# Nanobody design against the molybdopterin synthase sulfur carrier subunit from Desulfurococcaceae

Target sequence: MMITVELLGVLRGRLGRDSIVKDVSGGMKLKELLKNLREEVPELKEAIEEDGSVTSSYVVFINGVDYYLLNGENYVLKDGDKVTLVPISHGG

Starting nanobody (both chains numbered sequentially): QVQLVESGGGLVQAGGSLRLSCGASGTVSRIYLMGWYRQASGKQRELVASIRLLVPPEYADSVKGRFTISRDNAKNTVYLQMNSLKPEDTAVYYCKALIFSGDFLVPYWGQGTQVTVSS

The two are predicted to dock like this:
């Protein structure tokens, strides 16, 4: 299934792209995706902890909805999901 | 430009109650989060309570069951009801908001209101 990770602000500038597209197994949780992305893309360490959780400098939206409303890091990804990493300007 | 203004602080005896208010004014876009932090003398600022839209409030363990955060979206105002106050609750209480600005969330802070709890 295809997941789009949308990059905003400083991450967009550093990586020179608006998004990362991942083809992942059905039933994958958000935390697993983020952990794998951190390992593949070192610039994401400012947003993603080693265990796949999100740092205090970012908030996460899934299809425009605060992921806290969707079971947070335990959200089960669906085909076509957009995951947006929104930076906080001062790093929380 | 956004300003946060706190009110409701003061001196109270242990076991008493206070209600803090914080209003956001200015060019206020979509507010993601409003909350309260406190800073006791010589300590770092710590979370007391915060509230996001449609989400149960978050509380520091030290205030659970005693403090209640609420929000009036029509007035862009957040409240902190503080009951069963203890001397260790003495601090400057700061209002915080995270407000969207384009692709970012921007934190805003109030100037703080002193809460003093006498034994």
């Amino acid at each position: 299934m295809m997941i789009t990770v949308e990059l905003l602000g400083v991450l967009r500038g550093r990586l020179g792209r608006d998004s990362i597209v991942k083809d992942v197994s059905g039933g994958m949780k958000l935390k697993e995706l983020l952990k794998n992305l951190r390992e593949e893309v070192p610039e994401l360490k400012e947003a993603i902890e080693e265990d796949g959780s999100v740092t205090s400098s970012y908030v996460v939206f899934i299809n425009g909805v605060d992921y806290y409303l969707l079971n947070g890091e335990n959200y089960v990804l669906k085909d076509g999901d957009k995951v947006t990493l929104v930076p906080i300007s001062h790093g929380g | 430009q956004v300003q946060l203004v706190e009110s409701g602080g003061g001196l109270v005896q242990a076991g008493g109650s206070l209600r803090l208010s914080c209003g956001a004014s200015g060019t206020v876009s979509r507010i993601y989060l409003m909350g309260w932090y406190r800073q006791a003398s010589g300590k770092q600022r710590e979370l007391v309570a915060s509230i996001r839209l449609l989400v149960p409030p978050e509380y520091a363990d030290s205030v659970k069951g005693r403090f209640t955060i609420s929000r009036d979206n029509a007035k862009n105002t957040v409240y902190l009801q503080m009951n069963s106050l203890k001397p260790e609750d003495t601090a400057v209480y700061y209002c915080k908001a995270l407000i969207f600005s384009g692709d970012f969330l921007v934190p805003y802070w109030g100037q703080g209101t002193q809460v003093t709890v006498s034994s």

All structures and changes in binding reported here were predicted, not measured.

## Trial 1: Tyr32→Met

Tyr32, in the binder's CDR1, lay against target Val59, Phe61 and Asp66 and hydrogen-bonded to the aspartate. The predicted binding call for Tyr32→Met was a loss, and the starting design remained the running best. The mutant could not be placed reliably on the target. Methionine is hydrophobic but has neither ring nor hydroxyl, so it probably could not serve both the nonpolar patch and Asp66.

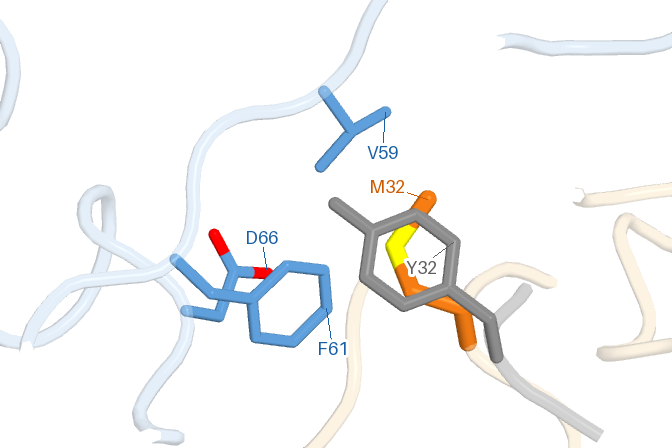
Tyr32→Met beside target Val59, Phe61 and Asp66, with the old side chain gray, the new one orange and target residues blue. Here and below, any dashes link polar atoms that lie close in one sampled model; the text follows the consensus of the predictions, so the two can differ.

## Trial 2: Leu53→Ser + Phe104→Gly

Leu53 in CDR2 had no steady contact, while Phe104 in CDR3 rested on target Gly9, Pro87 and Ser89. Compared with the running best, the pair was predicted to enhance affinity, and both mutations were carried forward. Ser53 grazed target Leu69, and Gly104 grazed Val86 and Pro87. Such light contacts did not explain the gain. Glycine may have let CDR3 settle more comfortably, but neither mutation was tested alone.

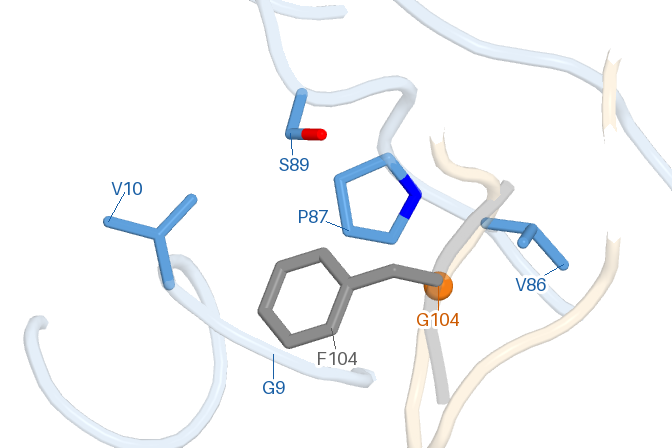
Phe104→Gly with target Gly9, Val10, Val86, Pro87 and Ser89.

## Trial 3: Tyr32→Ala + Leu54→Trp + Asp103→Ile

Tyr32 contacted target Val59, Phe61 and Asp66, and Leu54 in CDR2 met Leu69. Asp103 in CDR3 sat against target Leu8 and Gly9 and formed a salt bridge with Arg12. My read of the prediction was a large loss in affinity, and the mutations were dropped. No dependable bound model emerged. Removing the tyrosine ring, enlarging residue 54 and offering Arg12 a nonpolar neighbor were all plausible causes that could not be separated.

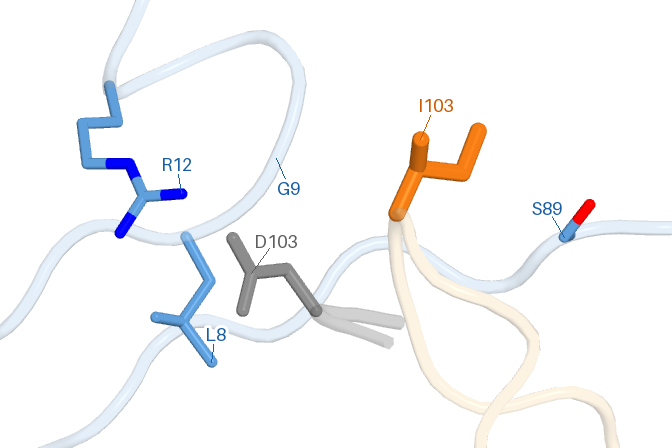
Asp103→Ile with target Leu8, Gly9, Arg12 and Ser89.

## Trial 4: Phe100→Tyr + Asp103→Trp

In CDR3, Phe100 leaned on target Phe61, while Asp103 contacted Leu8 and Gly9 and paired with Arg12. The computed call was a large loss of binding, so the running best stood. The binder's placement was too uncertain to assign contacts. Tryptophan may have been too bulky and a poor partner for Arg12, though the added hydroxyl at 100 could also have hurt.

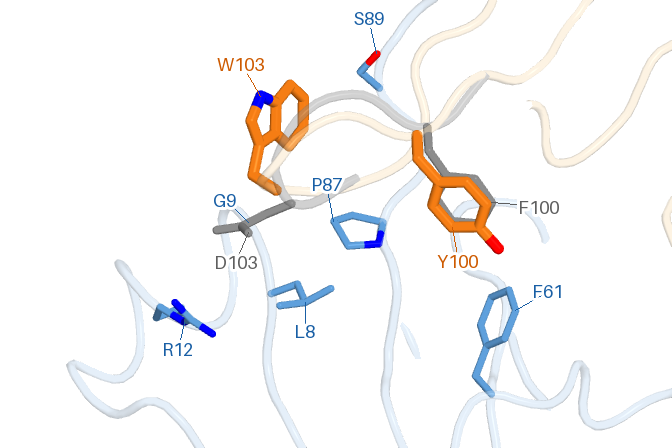
Phe100→Tyr + Asp103→Trp with target Leu8, Gly9, Arg12, Phe61, Pro87 and Ser89.

## Trial 5: Arg52→Ser

Arg52 in CDR2 formed a salt bridge with target Asp66 and lay against Tyr68. Serine here was predicted to reduce affinity sharply and was not kept. The model settled on no trustworthy binding position. Short, neutral serine probably could replace neither the charge pairing nor the arginine's long contact with the tyrosine.

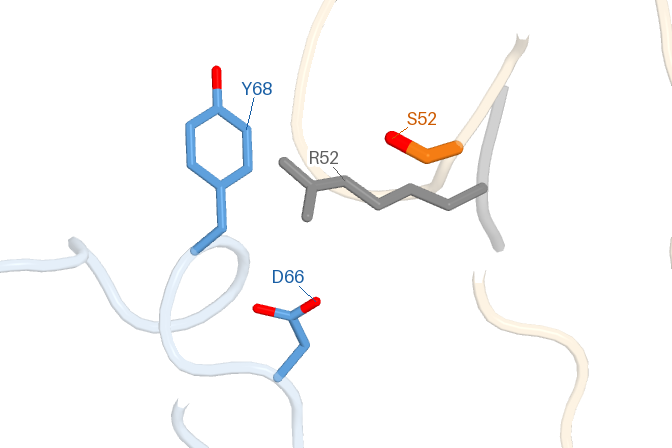
Arg52→Ser with target Asp66 and Tyr68.

## Trial 6: Pro107→Leu

Pro107 in CDR3 rested against target Ser89. I read the prediction for Pro107→Leu as a gain in affinity, and this design became the running best. Leu107 made backbone-to-backbone hydrogen bonds with target Ser89 and Gly91 and contacted His90. Binder Tyr108 also reached target Gly91, and Asp103 gained a hydrogen bond to the Gly9 backbone. Proline lacks a backbone NH, so replacing it probably let CDR3 extend its pairing along the target's last strand.

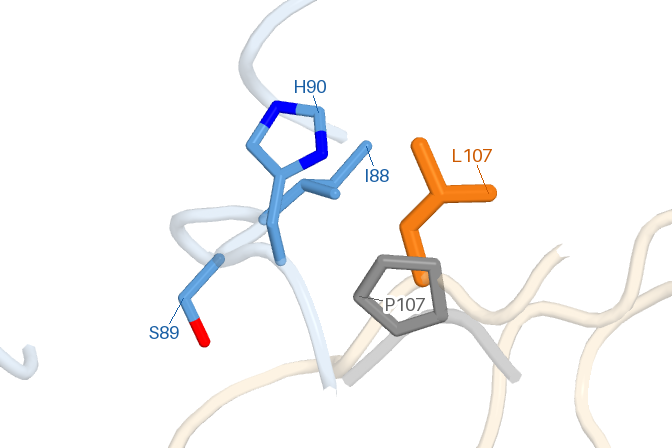
Pro107→Leu with target Ile88, Ser89 and His90.

## Trial 7: Val106→Ile

Val106 in CDR3 only brushed target Ser89, His90 and Gly91. The predicted binding call for isoleucine was no change, and valine stayed. Ile106 brushed the same residues, suggesting that its extra carbon found no pocket to fill.

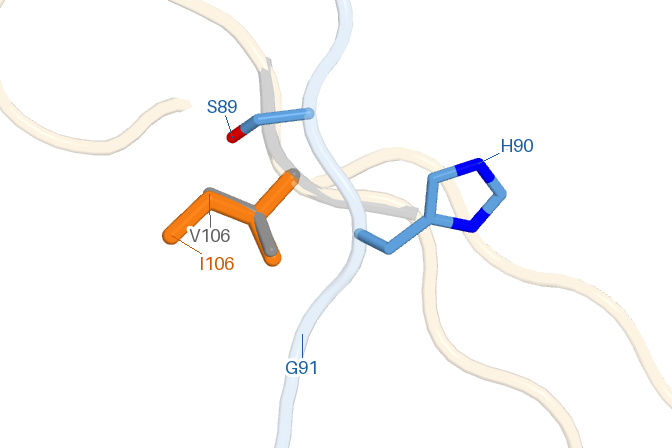
Val106→Ile with target Ser89, His90 and Gly91.

## Trial 8: Ser29→Gly

Ser29 in CDR1 had no lasting contact with the target. Glycine was predicted to preserve affinity, leaving the running best unchanged. Gly29 also stayed clear of the target, and any added loop flexibility apparently mattered little.

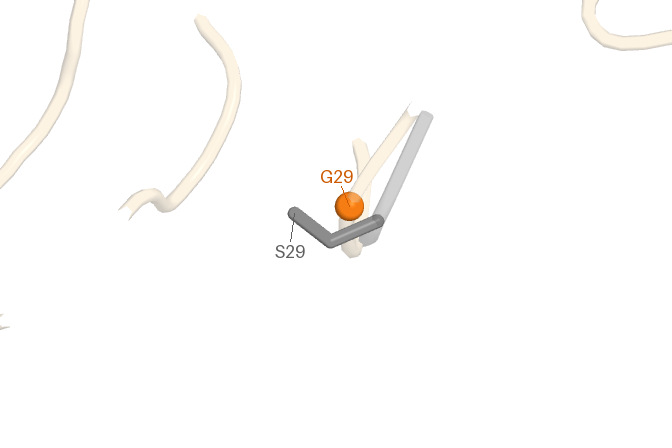
Ser29→Gly, with no target residue close enough to be drawn.

## Trial 9: Asp103→Gln

Binder Asp103 contacted target Leu8, hydrogen-bonded to the Gly9 backbone and formed a salt bridge with Arg12. My read of the prediction was probably no real difference, and aspartate was retained. Gln103 gave up those interactions but hydrogen-bonded to Arg12. A neutral polar partner for the arginine therefore seemed sufficient.

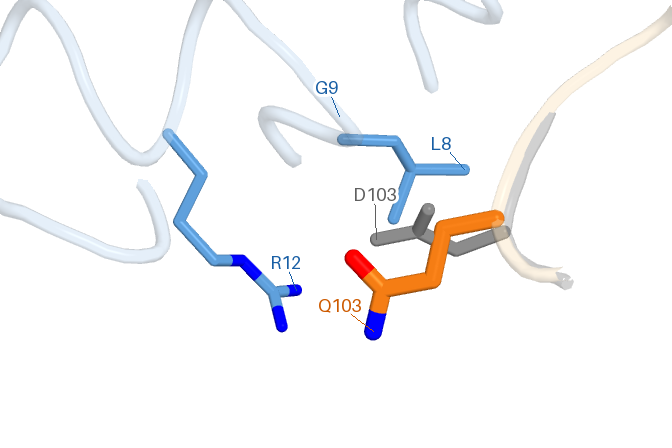
Asp103→Gln with target Leu8, Gly9 and Arg12.

## Trial 10: Gly104→Asp + Val106→Ile

In CDR3, Gly104 lightly touched target Val86 and Pro87, and Val106 skimmed Ser89, His90 and Gly91. The computed binding call was a loss, and neither mutation was kept. Ile106 matched valine's contacts, while Asp104 merely grazed target Gly9. Binder Asp103 lost its Leu8 contact and its bond to the Gly9 backbone, and binder Leu105 left Val86. Since Val106→Ile alone had been neutral, Asp104 was the likelier cause, perhaps by distorting this version of the loop.

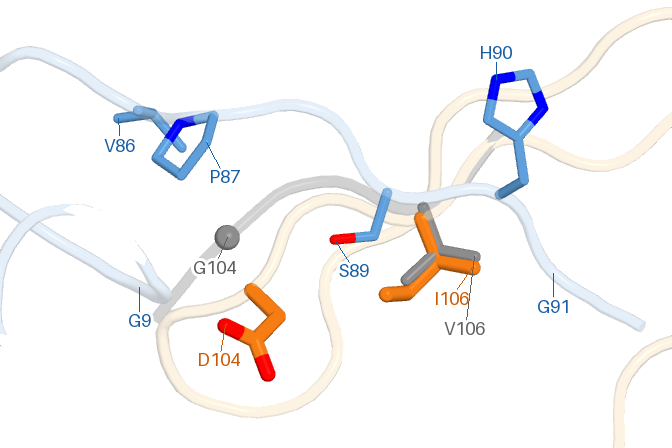
Gly104→Asp + Val106→Ile with target Gly9, Val86, Pro87, Ser89, His90 and Gly91.

## Trial 11: Leu33→Glu + Gly104→Asp

Leu33 in CDR1 made no steady contact, and Gly104 sat at the fringe of target Val86 and Pro87. This pair was predicted to reduce affinity relative to the running best and was set aside. Glu33 did not engage the target, and Asp104 only brushed Gly9, Val86 and Pro87. Binder Asp103 again lost its bond to the Gly9 backbone, suggesting that Asp104 disturbed its neighbor here too.

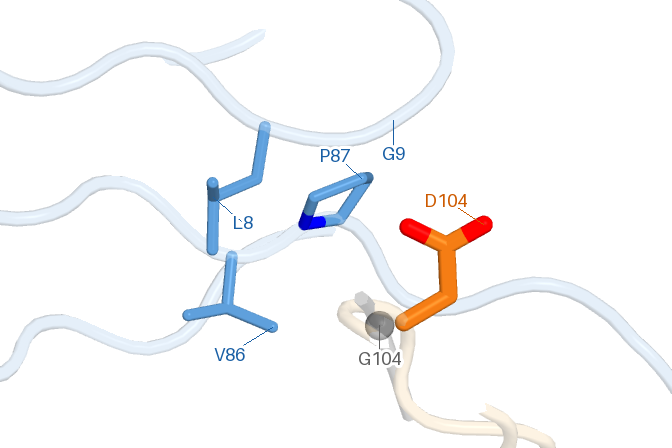
Gly104→Asp with target Leu8, Gly9, Val86 and Pro87.

## Trial 12: Val106→Lys

Binder Val106 had only glancing contact with target Ser89, His90 and Gly91. I read the prediction for lysine as no real difference in affinity, so valine stayed. Lys106 hydrogen-bonded to Ser89 and lay against Gly91. The position was probably exposed enough to accept a charge, and bonds that compete with water often add little.

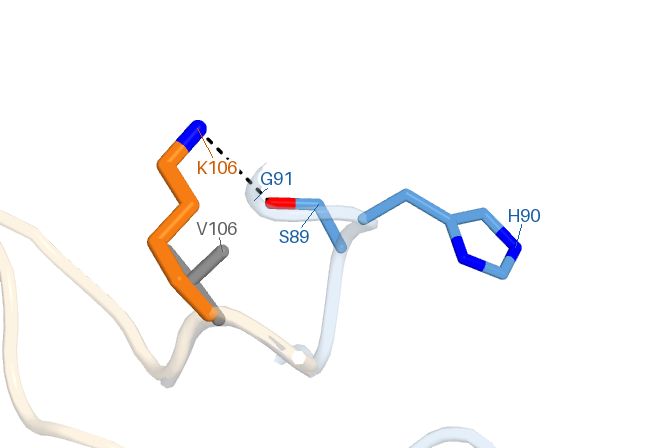
Val106→Lys with target Ser89, His90 and Gly91.

## Trial 13: Arg52→Gln

Binder Arg52 paired with target Asp66 and rested along Tyr68. The predicted binding call for glutamine was a loss, and arginine was retained. Gln52 only just reached both residues. Its length may explain why it fared better than serine, but it had no charge for the salt bridge.

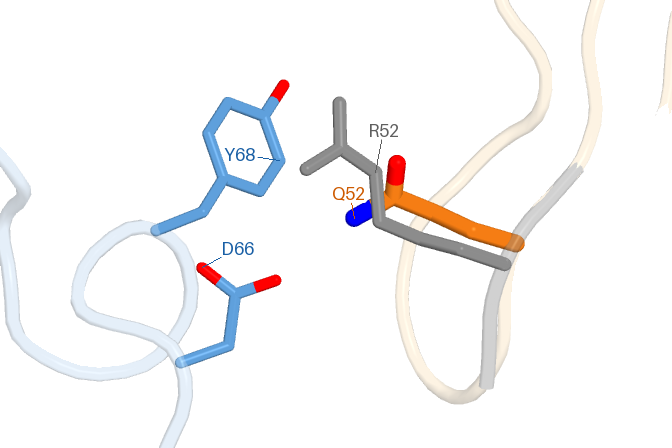
Arg52→Gln with target Asp66 and Tyr68.

## Trial 14: Arg52→Asn

Binder Arg52 still held target Asp66 and Tyr68. Compared with the running best, asparagine was predicted to reduce affinity greatly and was discarded. Asn52 kept no steady contact, and binder Asp103 lost its bond to the target's Gly9 backbone. Shortening glutamine by one carbon had deepened the loss, which suggested that reach mattered here, probably alongside charge.

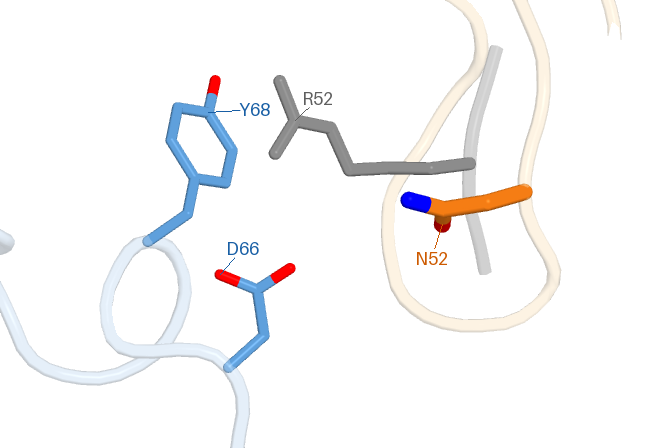
Arg52→Asn with target Asp66 and Tyr68.

## Trial 15: Ser101→Gly + Gly102→Pro + Gly104→Asp

In CDR3, Ser101 and Gly102 had no steady target contact, and Gly104 grazed target Val86 and Pro87. My read of the prediction was a large gain in affinity, and all three mutations entered the running best.

Gly101 and Pro102 stayed off the target, but Asp104 now rested on Pro87 and hydrogen-bonded to Ser89. Binder Asp103 gained a backbone-to-backbone bond with target Gly9, while Leu105 lost contact with Ile88. Flexible glycine followed by rigid proline may have reshaped the turn so that Asp104, present in the losses of trials 10 and 11, could fit. No single mutation could be credited.

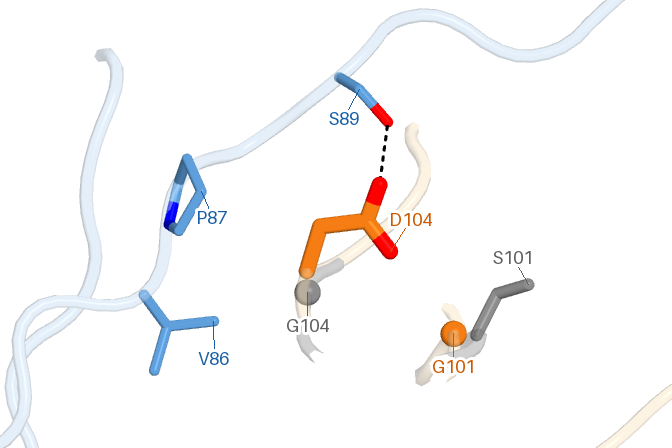
Ser101→Gly + Gly104→Asp with target Val86, Pro87 and Ser89.

## Trial 16: Ser29→Gly + Leu33→Glu

Neither Ser29 nor Leu33 in CDR1 touched the target consistently. The computed binding call was no change, and the running best stood. Both new residues remained off the target, and binder Arg52 lost its Tyr68 contact without evident cost. This tolerance of Glu33, albeit in a later design, further implicated Asp104 in trial 11.

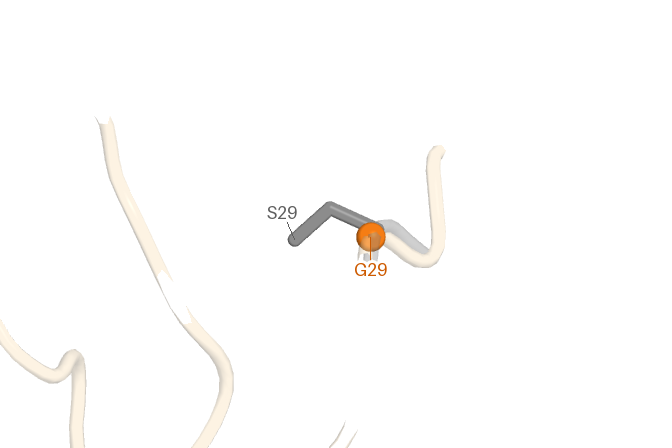
Ser29→Gly, with no target residue near enough to appear.

## The overall best design

The best design came from trial 15 and carried Leu53→Ser + Ser101→Gly + Gly102→Pro + Phe104→Asp + Pro107→Leu. It was predicted to bind far better than the start, with a confidently modelled interface.

Final sequence: QVQLVESGGGLVQAGGSLRLSCGASGTVSRIYLMGWYRQASGKQRELVASIRSLVPPEYADSVKGRFTISRDNAKNTVYLQMNSLKPEDTAVYYCKALIFGPDDLVLYWGQGTQVTVSS

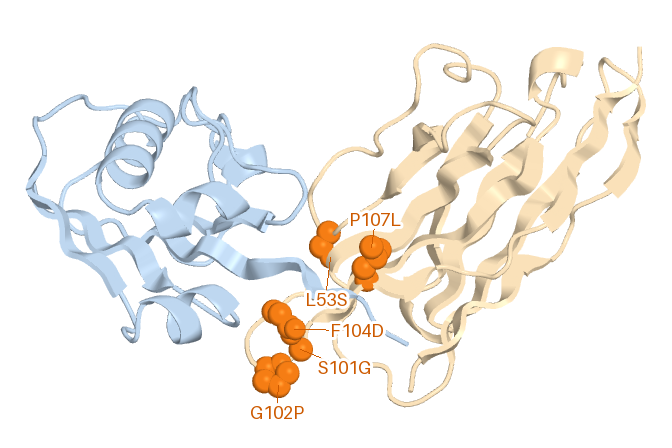
The final complex, with the target pale blue, the binder pale orange and side chains that differ from the start as orange spheres.

## What this target wants from a binder

The predictions favored backbone pairing between CDR3 and the target's C-terminal stretch. Binder Leu105 bonded to target Pro87 and Ser89 while covering Val59 and Val86, and Leu107 continued the pairing to Gly91. Proline at 107 was less favorable.

Around target Asp66, they favored tyrosine at binder position 32, which also met Val59 and Phe61, and long, positive arginine at 52. Methionine at 32 and shorter neutral residues at 52 were the substitutions to avoid. Binder Leu54 and Val55 covered the Tyr68 and Leu69 patch, Leu98 met Ile88, and Phe100 met Phe61, though none of these hydrophobic residues was tested alone.

Target Arg12 was suited by a polar partner at binder position 103, either aspartate or glutamine. Isoleucine and tryptophan there appeared only in combinations with large predicted losses. Aspartate at 104 was favored only alongside Gly101 and Pro102, so that turn is best treated as a unit. Binder positions 29, 33 and 106 tolerated substitution but showed no predicted gain.